Editing a nanobody against a bacterial acyl-CoA binding protein

A phenylalanine on a helix of a bacterial acyl-CoA binding protein is the landmark of the site addressed here, a largely hydrophobic surface that also carries lysines. All structures and all verdicts on binding below come from computation, and none from experiment.

The target sequence is: MSTLAEQFKTAQEEVVQLNDAPDVQTKLKLYALYKQSSDGDVSGDRPSAINFVAQAKYDAWAKLKGTSNDDAMTQYVALVEELKKNDQ

The starting nanobody is: QLQLVESGGGLVQPGGSLRLSCEASGFTIRDYVMYWYRQAPGKQRELVAFISWKSTTYYADSVKGRFTISRDNAKNTVYLQMNSLRPEDTAIYYCVTLIVGLRRDRYYWGKGTPVTVSS

Predicted starting complex, target first:
């Protein structure tokens, strides 16, 4: 039986192997869950609007404030499993 | 293969207009931020304009009111309408996208289309 940390690492490898790349909203959610899992709550200044993608990534991560590292890992793994089921 | 192909550049007199096109293949522009950058000889490249997946636009101060970015999702093409051109607008213009990656983001650049504004 693999640990949550091992499941999280496996999910990161599997998500890049999908036949259809996830859409941008799903990529932002995966990014945010990864950051919450690895770094915890959002930190640093919110990027300016001229850096549109960086701002979107920051905002997605900020929405997860208060989520524990383990809960974020669990959600990441669950999202990748969902994507695998639909990757046909 | 992700490709960005610019066209529409050329020689134009001051005060003239050009319309640049950027045809994308290998991805759907609807889902990404599309940028126009330019680089004059001996200068650093600079952001000119972008259009986001929400159709939010941005323009550098030097081009506001003169340039308009737009897109046609059915043709997978981004446009830059350049009006009231000045010699300072002379540069190679690049179509660029930032692909949000699962580990890191990656910029993809077109080959560029040269624009010369001179009498």

Numbering runs sequentially along each chain and follows no antibody scheme. In the starting model, binder V33, F50, S52 and W53 gather around target F52, while binder L47, F50 and Y58 meet target I50. The binder's CDR3 loop reaches target V15, V16, V24, K27, V53 and K57. Each variant edits the best binder so far, called the parent, and is compared with it.

What does R30->S/S55->G do, when neither residue, in CDR1 and CDR2 respectively, keeps contact with the target? It is predicted to be neutral, and the parent stays. The replacements make no lasting contact either, which probably explains the indifference.

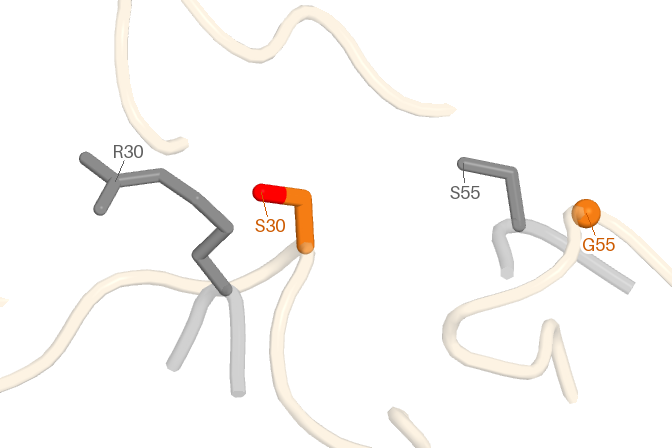
R30->S/S55->G is shown with old side chains gray and new ones orange; target residues, blue in the close-ups, are too distant to appear. The close-ups each come from a single predicted structure, whose polar contacts are dashed; the description keeps to bonds found in a majority of the models.

Binder D31 in CDR1 grazes target V24, and binder L98 in CDR3 rests on target V53. How does D31->I/L98->I fare? The calculation disfavors it and finds no reliable pose. Lost charge at 31 or altered branching at 98 could be responsible.

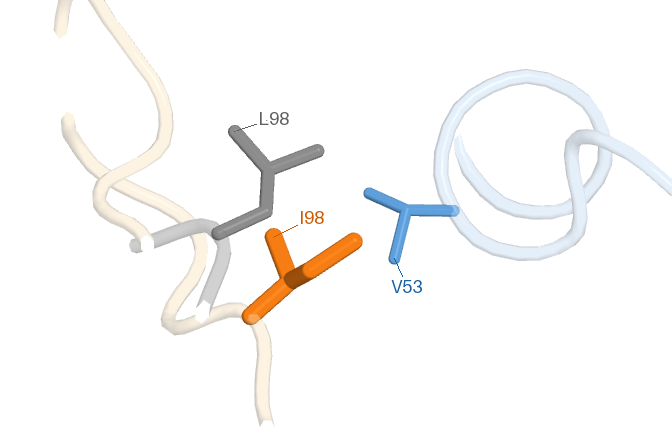
L98->I is shown beside target V53.

Binder Y58 in CDR2 lies against target I50, and binder D105 in CDR3 forms a salt bridge with target K57. What follows from Y58->F/D105->E? It is inferior by the score, and its placement is uncertain. Both edits are conservative, so the hydroxyl or the exact reach of the carboxylate may matter.

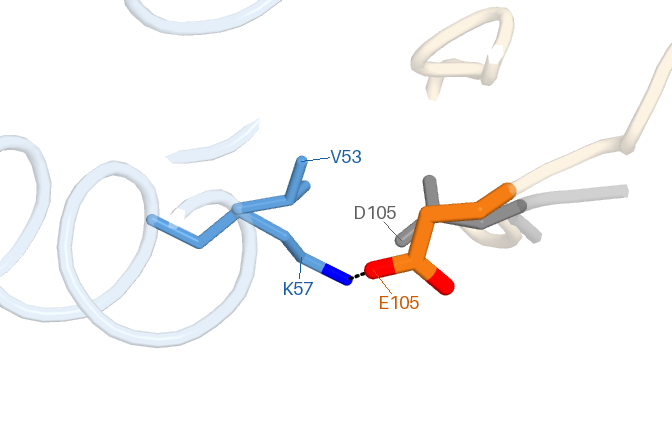
D105->E is shown with target V53 and K57.

What about K54->D, a charge reversal at a CDR2 residue with no stable target contact? It is predicted to be beneficial and becomes the parent. The new D54 only brushes target F52, a contact too light to explain the gain.

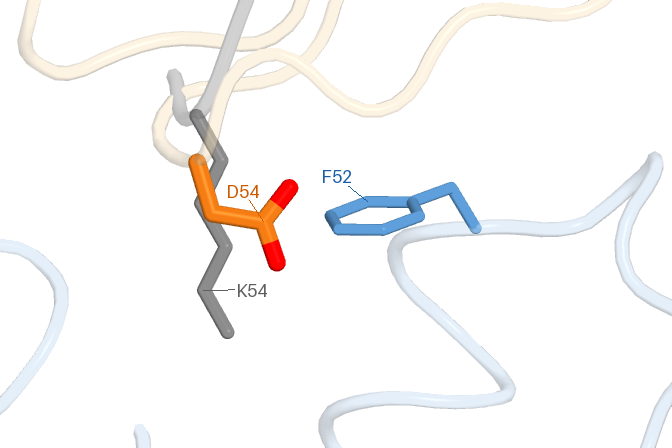
K54->D is shown near target F52.

Binder L102 in CDR3 covers target V15 and V16. How does L102->S compare? It is predicted to be deleterious and is dropped. Serine scarcely reaches either valine, suggesting that this patch needs a larger nonpolar partner.

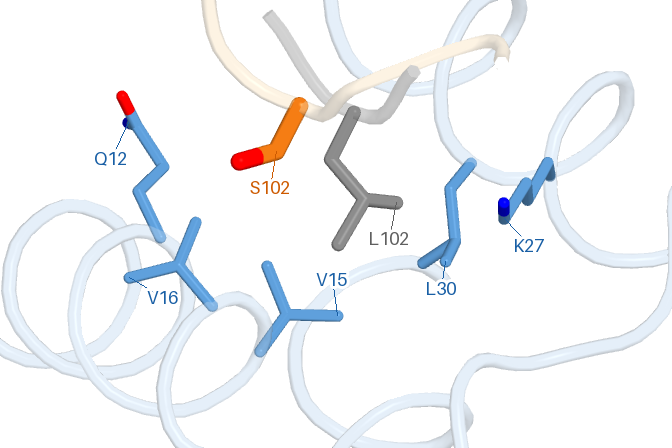
L102->S is shown with target Q12, V15, V16, K27 and L30.

Binder S52 in CDR2 sits against target F52. What happens with S52->W? The calculation strongly disfavors it, and no dependable complex emerges. An indole probably cannot fit where other binder side chains already surround the target's ring.

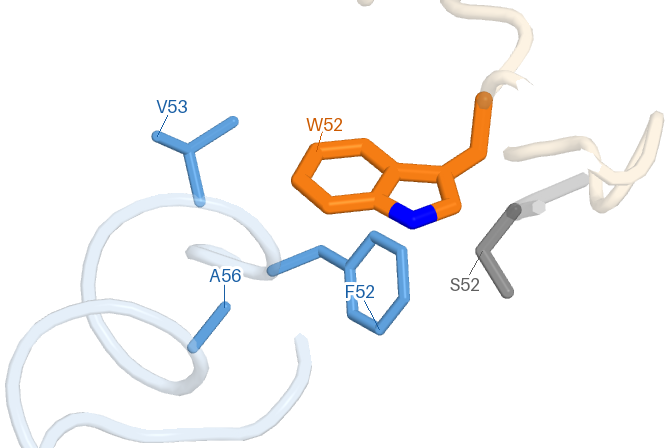
S52->W is shown with target F52, V53 and A56.

In the parent, binder D31 skims target V24, binder T56 and L98 contact target F52 and V53 respectively, and binder D105 pairs with target K57. What does D31->N/T56->I/L98->R/D105->N give? It is far inferior by the score and cannot be placed reliably. Removing an acid and adding arginine near a target lysine may be repulsive, though no edit is isolated.

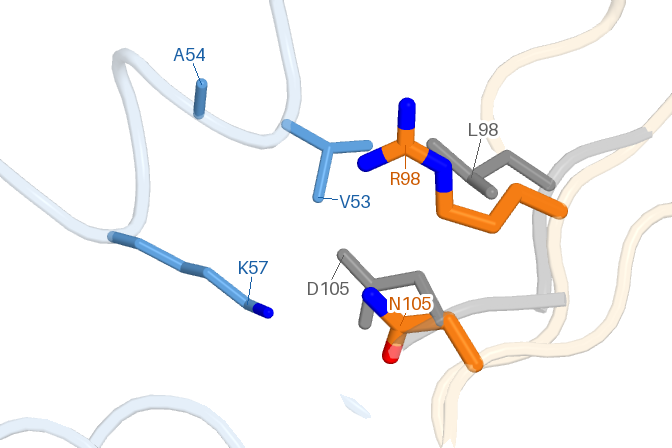
L98->R/D105->N is laid onto the parent's pose beside target V53, A54 and K57.

Binder F50 spans target I50 and F52, while binder V100 touches target V24, K27 and V53 and makes a backbone hydrogen bond to that lysine. How does D31->W/F50->V/S52->L/V100->Q fare, with 31 and 52 again facing target V24 and F52? It is predicted to be strongly deleterious, without a trustworthy pose. Lost aromatic packing, crowding and a polar group among valines are all plausible causes.

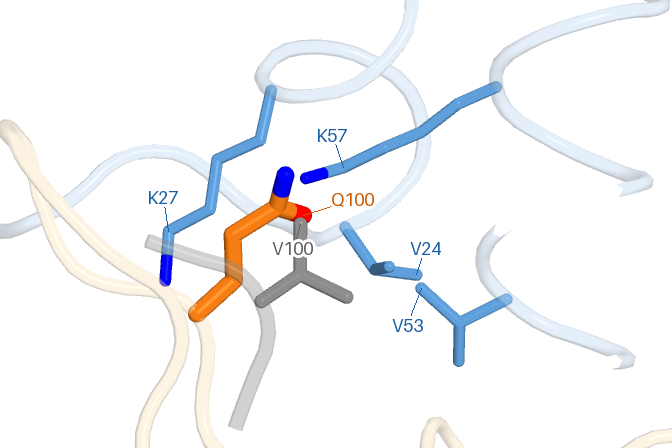
V100->Q is laid onto the parent's pose among target V24, K27, V53 and K57.

What results from S55->G/V100->L, which changes the noncontacting serine and that same CDR3 valine? It is predicted to be neutral and is not kept. L100 retains the backbone hydrogen bond and trades target V24 for L28, apparently an even exchange of hydrophobic contacts.

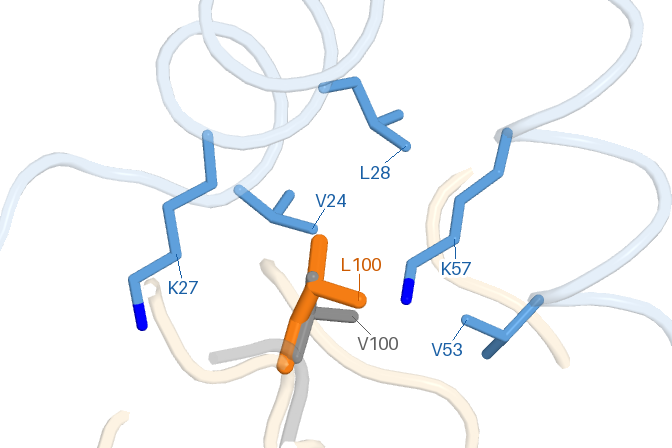
V100->L is shown with target V24, K27, L28, V53 and K57.

How does S52->L/L98->T compare, replacing binder residues that lie on target F52 and V53? The calculation disfavors it heavily and leaves the pose unresolved. This fits crowding at binder position 52, although threonine at 98 may also cover the target valine poorly.

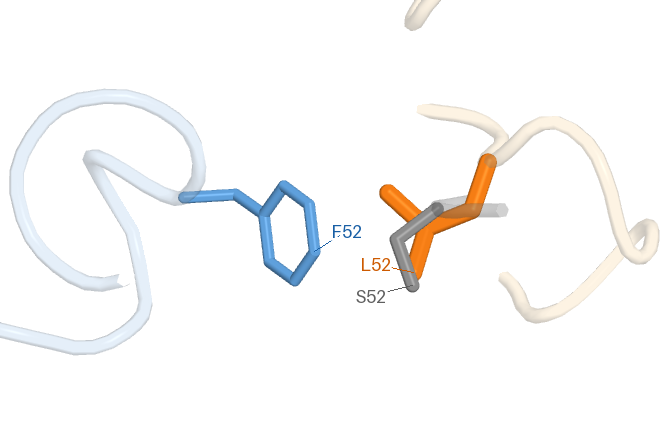
S52->L is shown beside target F52.

What does L98->Y/D105->S do, given binder L98's contact with target V53 and binder D105's salt bridge to target K57? It is far inferior by the score, with no convincing pose. Serine cannot supply the charge and tyrosine may be too bulky, but their effects cannot be separated.

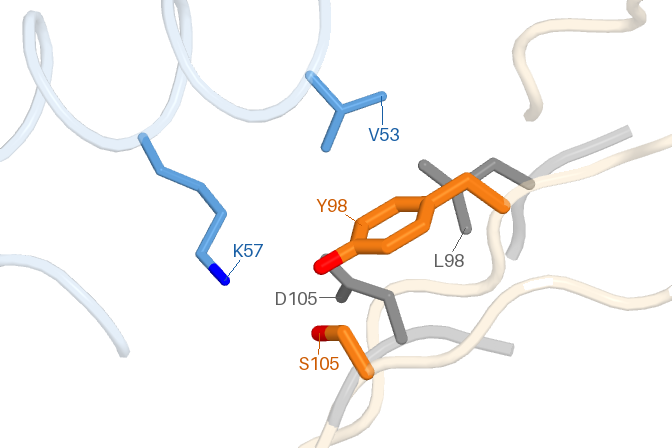
L98->Y/D105->S is shown with target V53 and K57.

Binder W53 in CDR2 nestles among target V24, L28, F52, V53 and A56. What follows from W53->T/Y58->V/I99->W/L102->V, which also alters the contact with target I50, a faint one with target K27, and the cover over target V15 and V16? It is predicted to be highly deleterious, and no reliable complex is found. Shrinking the widely connected tryptophan is a likely contributor, though any of these edits could matter.

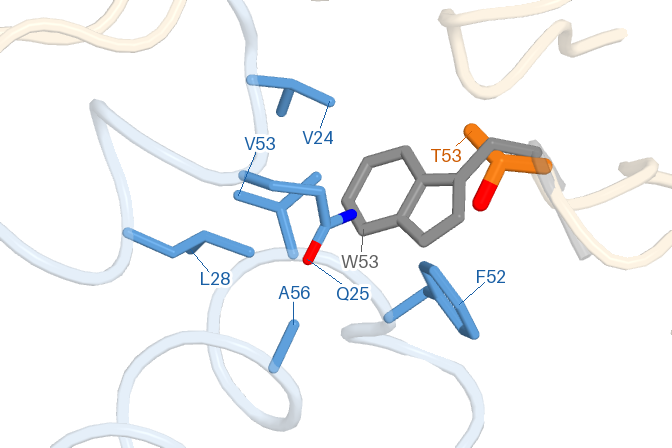
W53->T is laid onto the parent's pose among target V24, L28, F52, V53 and A56.

Binder L98 and V100 share target V53, and the latter also meets target V24 and K27. How does L98->V/V100->L fare? It is level by the score, so the parent stays. V98 hardly reaches target V53, while L100 contacts target K27, L28 and V53 without the backbone hydrogen bond. This stretch seems to tolerate some redistribution of nonpolar bulk.

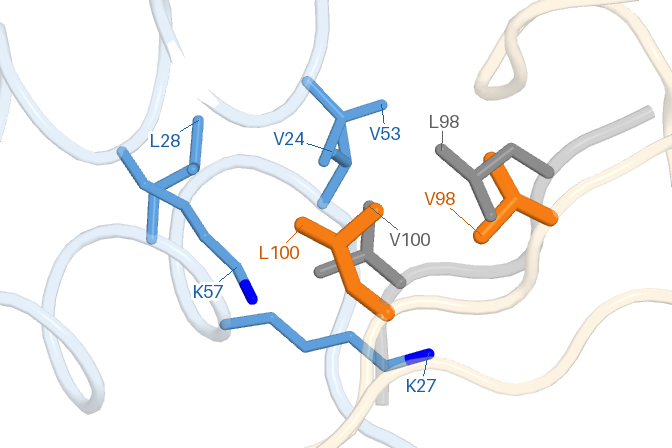
L98->V/V100->L is shown with target V24, K27, L28, V53 and K57.

What comes of D31->E/S52->A, where the aspartate grazes target V24 and the serine abuts target F52? It is favored by the calculation and becomes the parent. E31 now packs against target V24, and A52 keeps the phenylalanine contact. Elsewhere, binder L102 gains target P22 and binder R103 gains target V16. Longer reach at 31 and a small nonpolar group at 52 could each help.

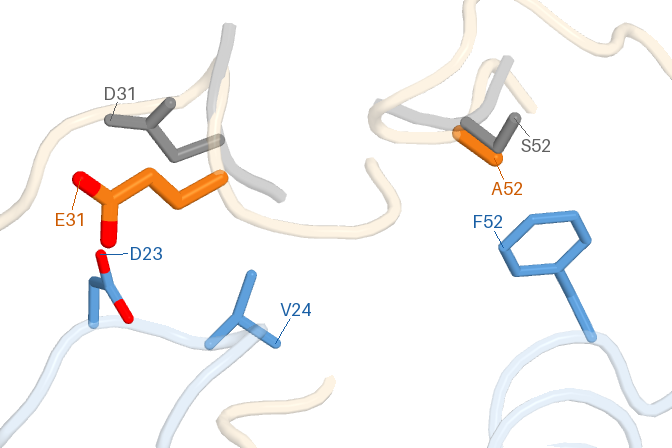
D31->E/S52->A is shown with target D23, V24 and F52.

Binder Y35 skims target V53, binder W53 fills its hydrophobic niche, and binder D54 and R103 now rest on target F52 and V16 respectively. What does Y35->I/W53->Y/D54->M/R103->A give? The calculation strongly disfavors it and cannot settle on a pose. Tyrosine may not replace the indole's broad surface, but the previously favored D54 is lost too.

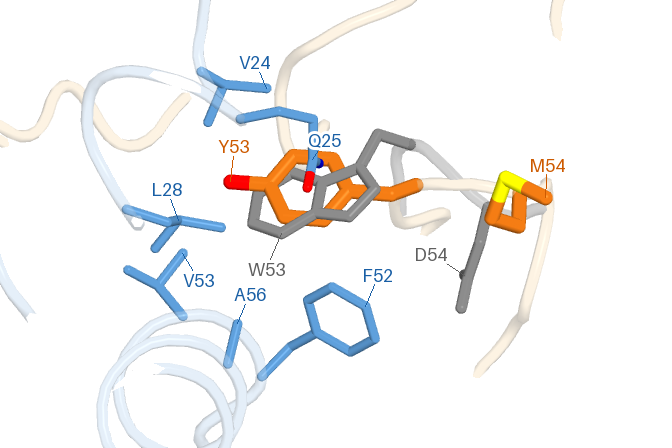
W53->Y/D54->M is laid onto the parent's pose near target V24, L28, F52, V53 and A56.

Binder V33 in CDR1 touches target F52, and binder F50 touches both target I50 and F52. How does V33->W/F50->D compare? It is far inferior by the score and lacks a credible pose. A carboxylate is probably costly to bury here, and tryptophan may crowd the target's ring.

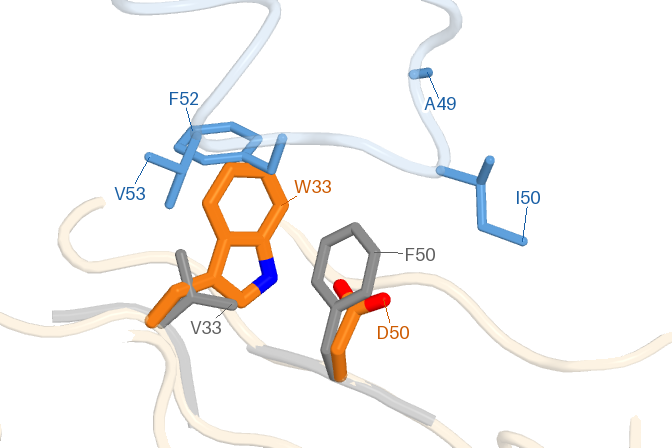
V33->W/F50->D is laid onto the parent's pose beside target A49, I50, F52 and V53.

What happens with D54->E/V100->Y, enlarging one binder residue on target F52 and another on target V24, K27 and V53? It is predicted to be deleterious. E54 loses its contact, while Y100 keeps those of the valine. Binder E31 gains target D23, but binder W53 and L102 lose target L28 and P22 respectively. The larger residues may shift the overall fit.

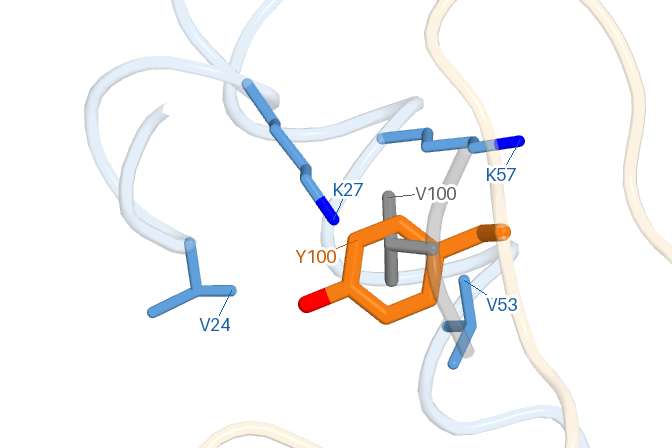
V100->Y is shown with target V24, K27, V53 and K57.

Binder Y32 in CDR1 hydrogen-bonds to target K27, binder L98 and V100 adjoin target V53, and binder R103 lies on target V16. How does Y32->L/L98->H/V100->L/R103->L fare? It is predicted to be neutral and is not adopted. L32 loses contact, H98 and L103 keep their partners, and L100 exchanges target V24 for L28 and K57. Binder E31 gains target D23 as binder W53 loses target L28, so gains and losses may cancel.

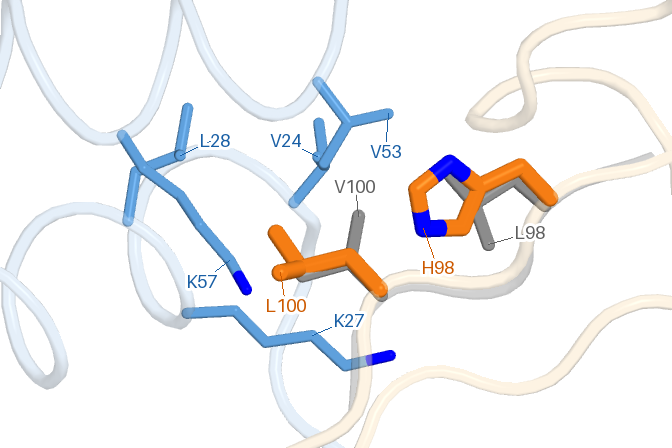
L98->H/V100->L is shown with target V24, K27, L28, V53 and K57.

Binder T28 in CDR1 and I99 in CDR3 have no persistent contact in the parent, whereas binder Y32 and R103 meet target K27 and V16. What does T28->P/Y32->L/I99->E/R103->L do? It is superior by the score and becomes the parent. E99 forms a salt bridge with target K27, L103 rests on target V16, and binder E31 gains target D23, while binder P28 and L32 make no steady contact. Since Y32->L and R103->L also occur in a neutral variant, the salt bridge is a likely explanation, though no variant isolates it.

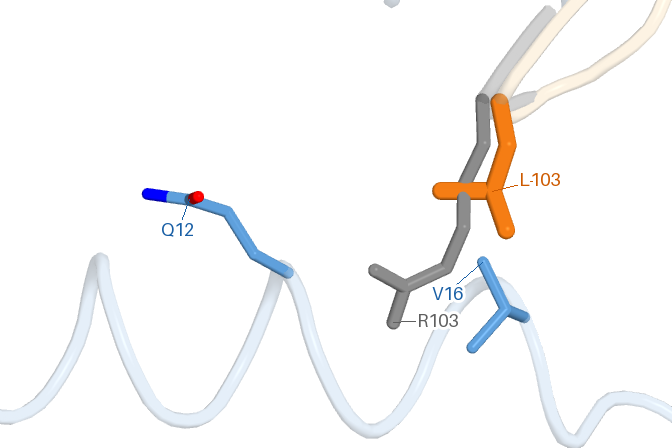
R103->L is shown with target Q12 and V16.

The overall best design carries T28->P/D31->E/Y32->L/S52->A/K54->D/I99->E/R103->L. It is far superior to the start by the score, and its interface is predicted with moderate confidence.

Its sequence is: QLQLVESGGGLVQPGGSLRLSCEASGFPIRELVMYWYRQAPGKQRELVAFIAWDSTTYYADSVKGRFTISRDNAKNTVYLQMNSLRPEDTAIYYCVTLEVGLLRDRYYWGKGTPVTVSS

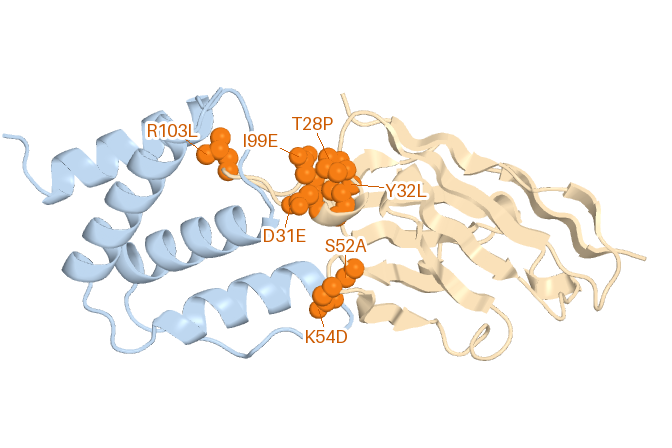
The whole final complex is shown with the target pale blue, the binder pale orange and the changed side chains as orange spheres.

The predictions favor a close hydrophobic fit around target I50, F52 and V53, supplied by binder V33, L47, F50, W53, Y58 and L98. The case for these residues rests on modelled contacts and combined edits. Beside target F52, the calculation prefers a small residue at binder position 52 and aspartate at 54. Leucine at binder position 102 suits target V15 and V16, while binder position 100 accepts valine or leucine, and 98 tolerates valine or histidine alongside L100.

Around that core, the predictions favor acids: binder E99 and D105 opposite target K27 and K57, and binder E31, which in the final model hydrogen-bonds to the backbone of target V24. They argue most directly against bulk at binder position 52 and a small polar residue at 102. On the evidence of combined edits, they also discourage replacing binder F50, W53 or Y58, enlarging V33, or changing D105.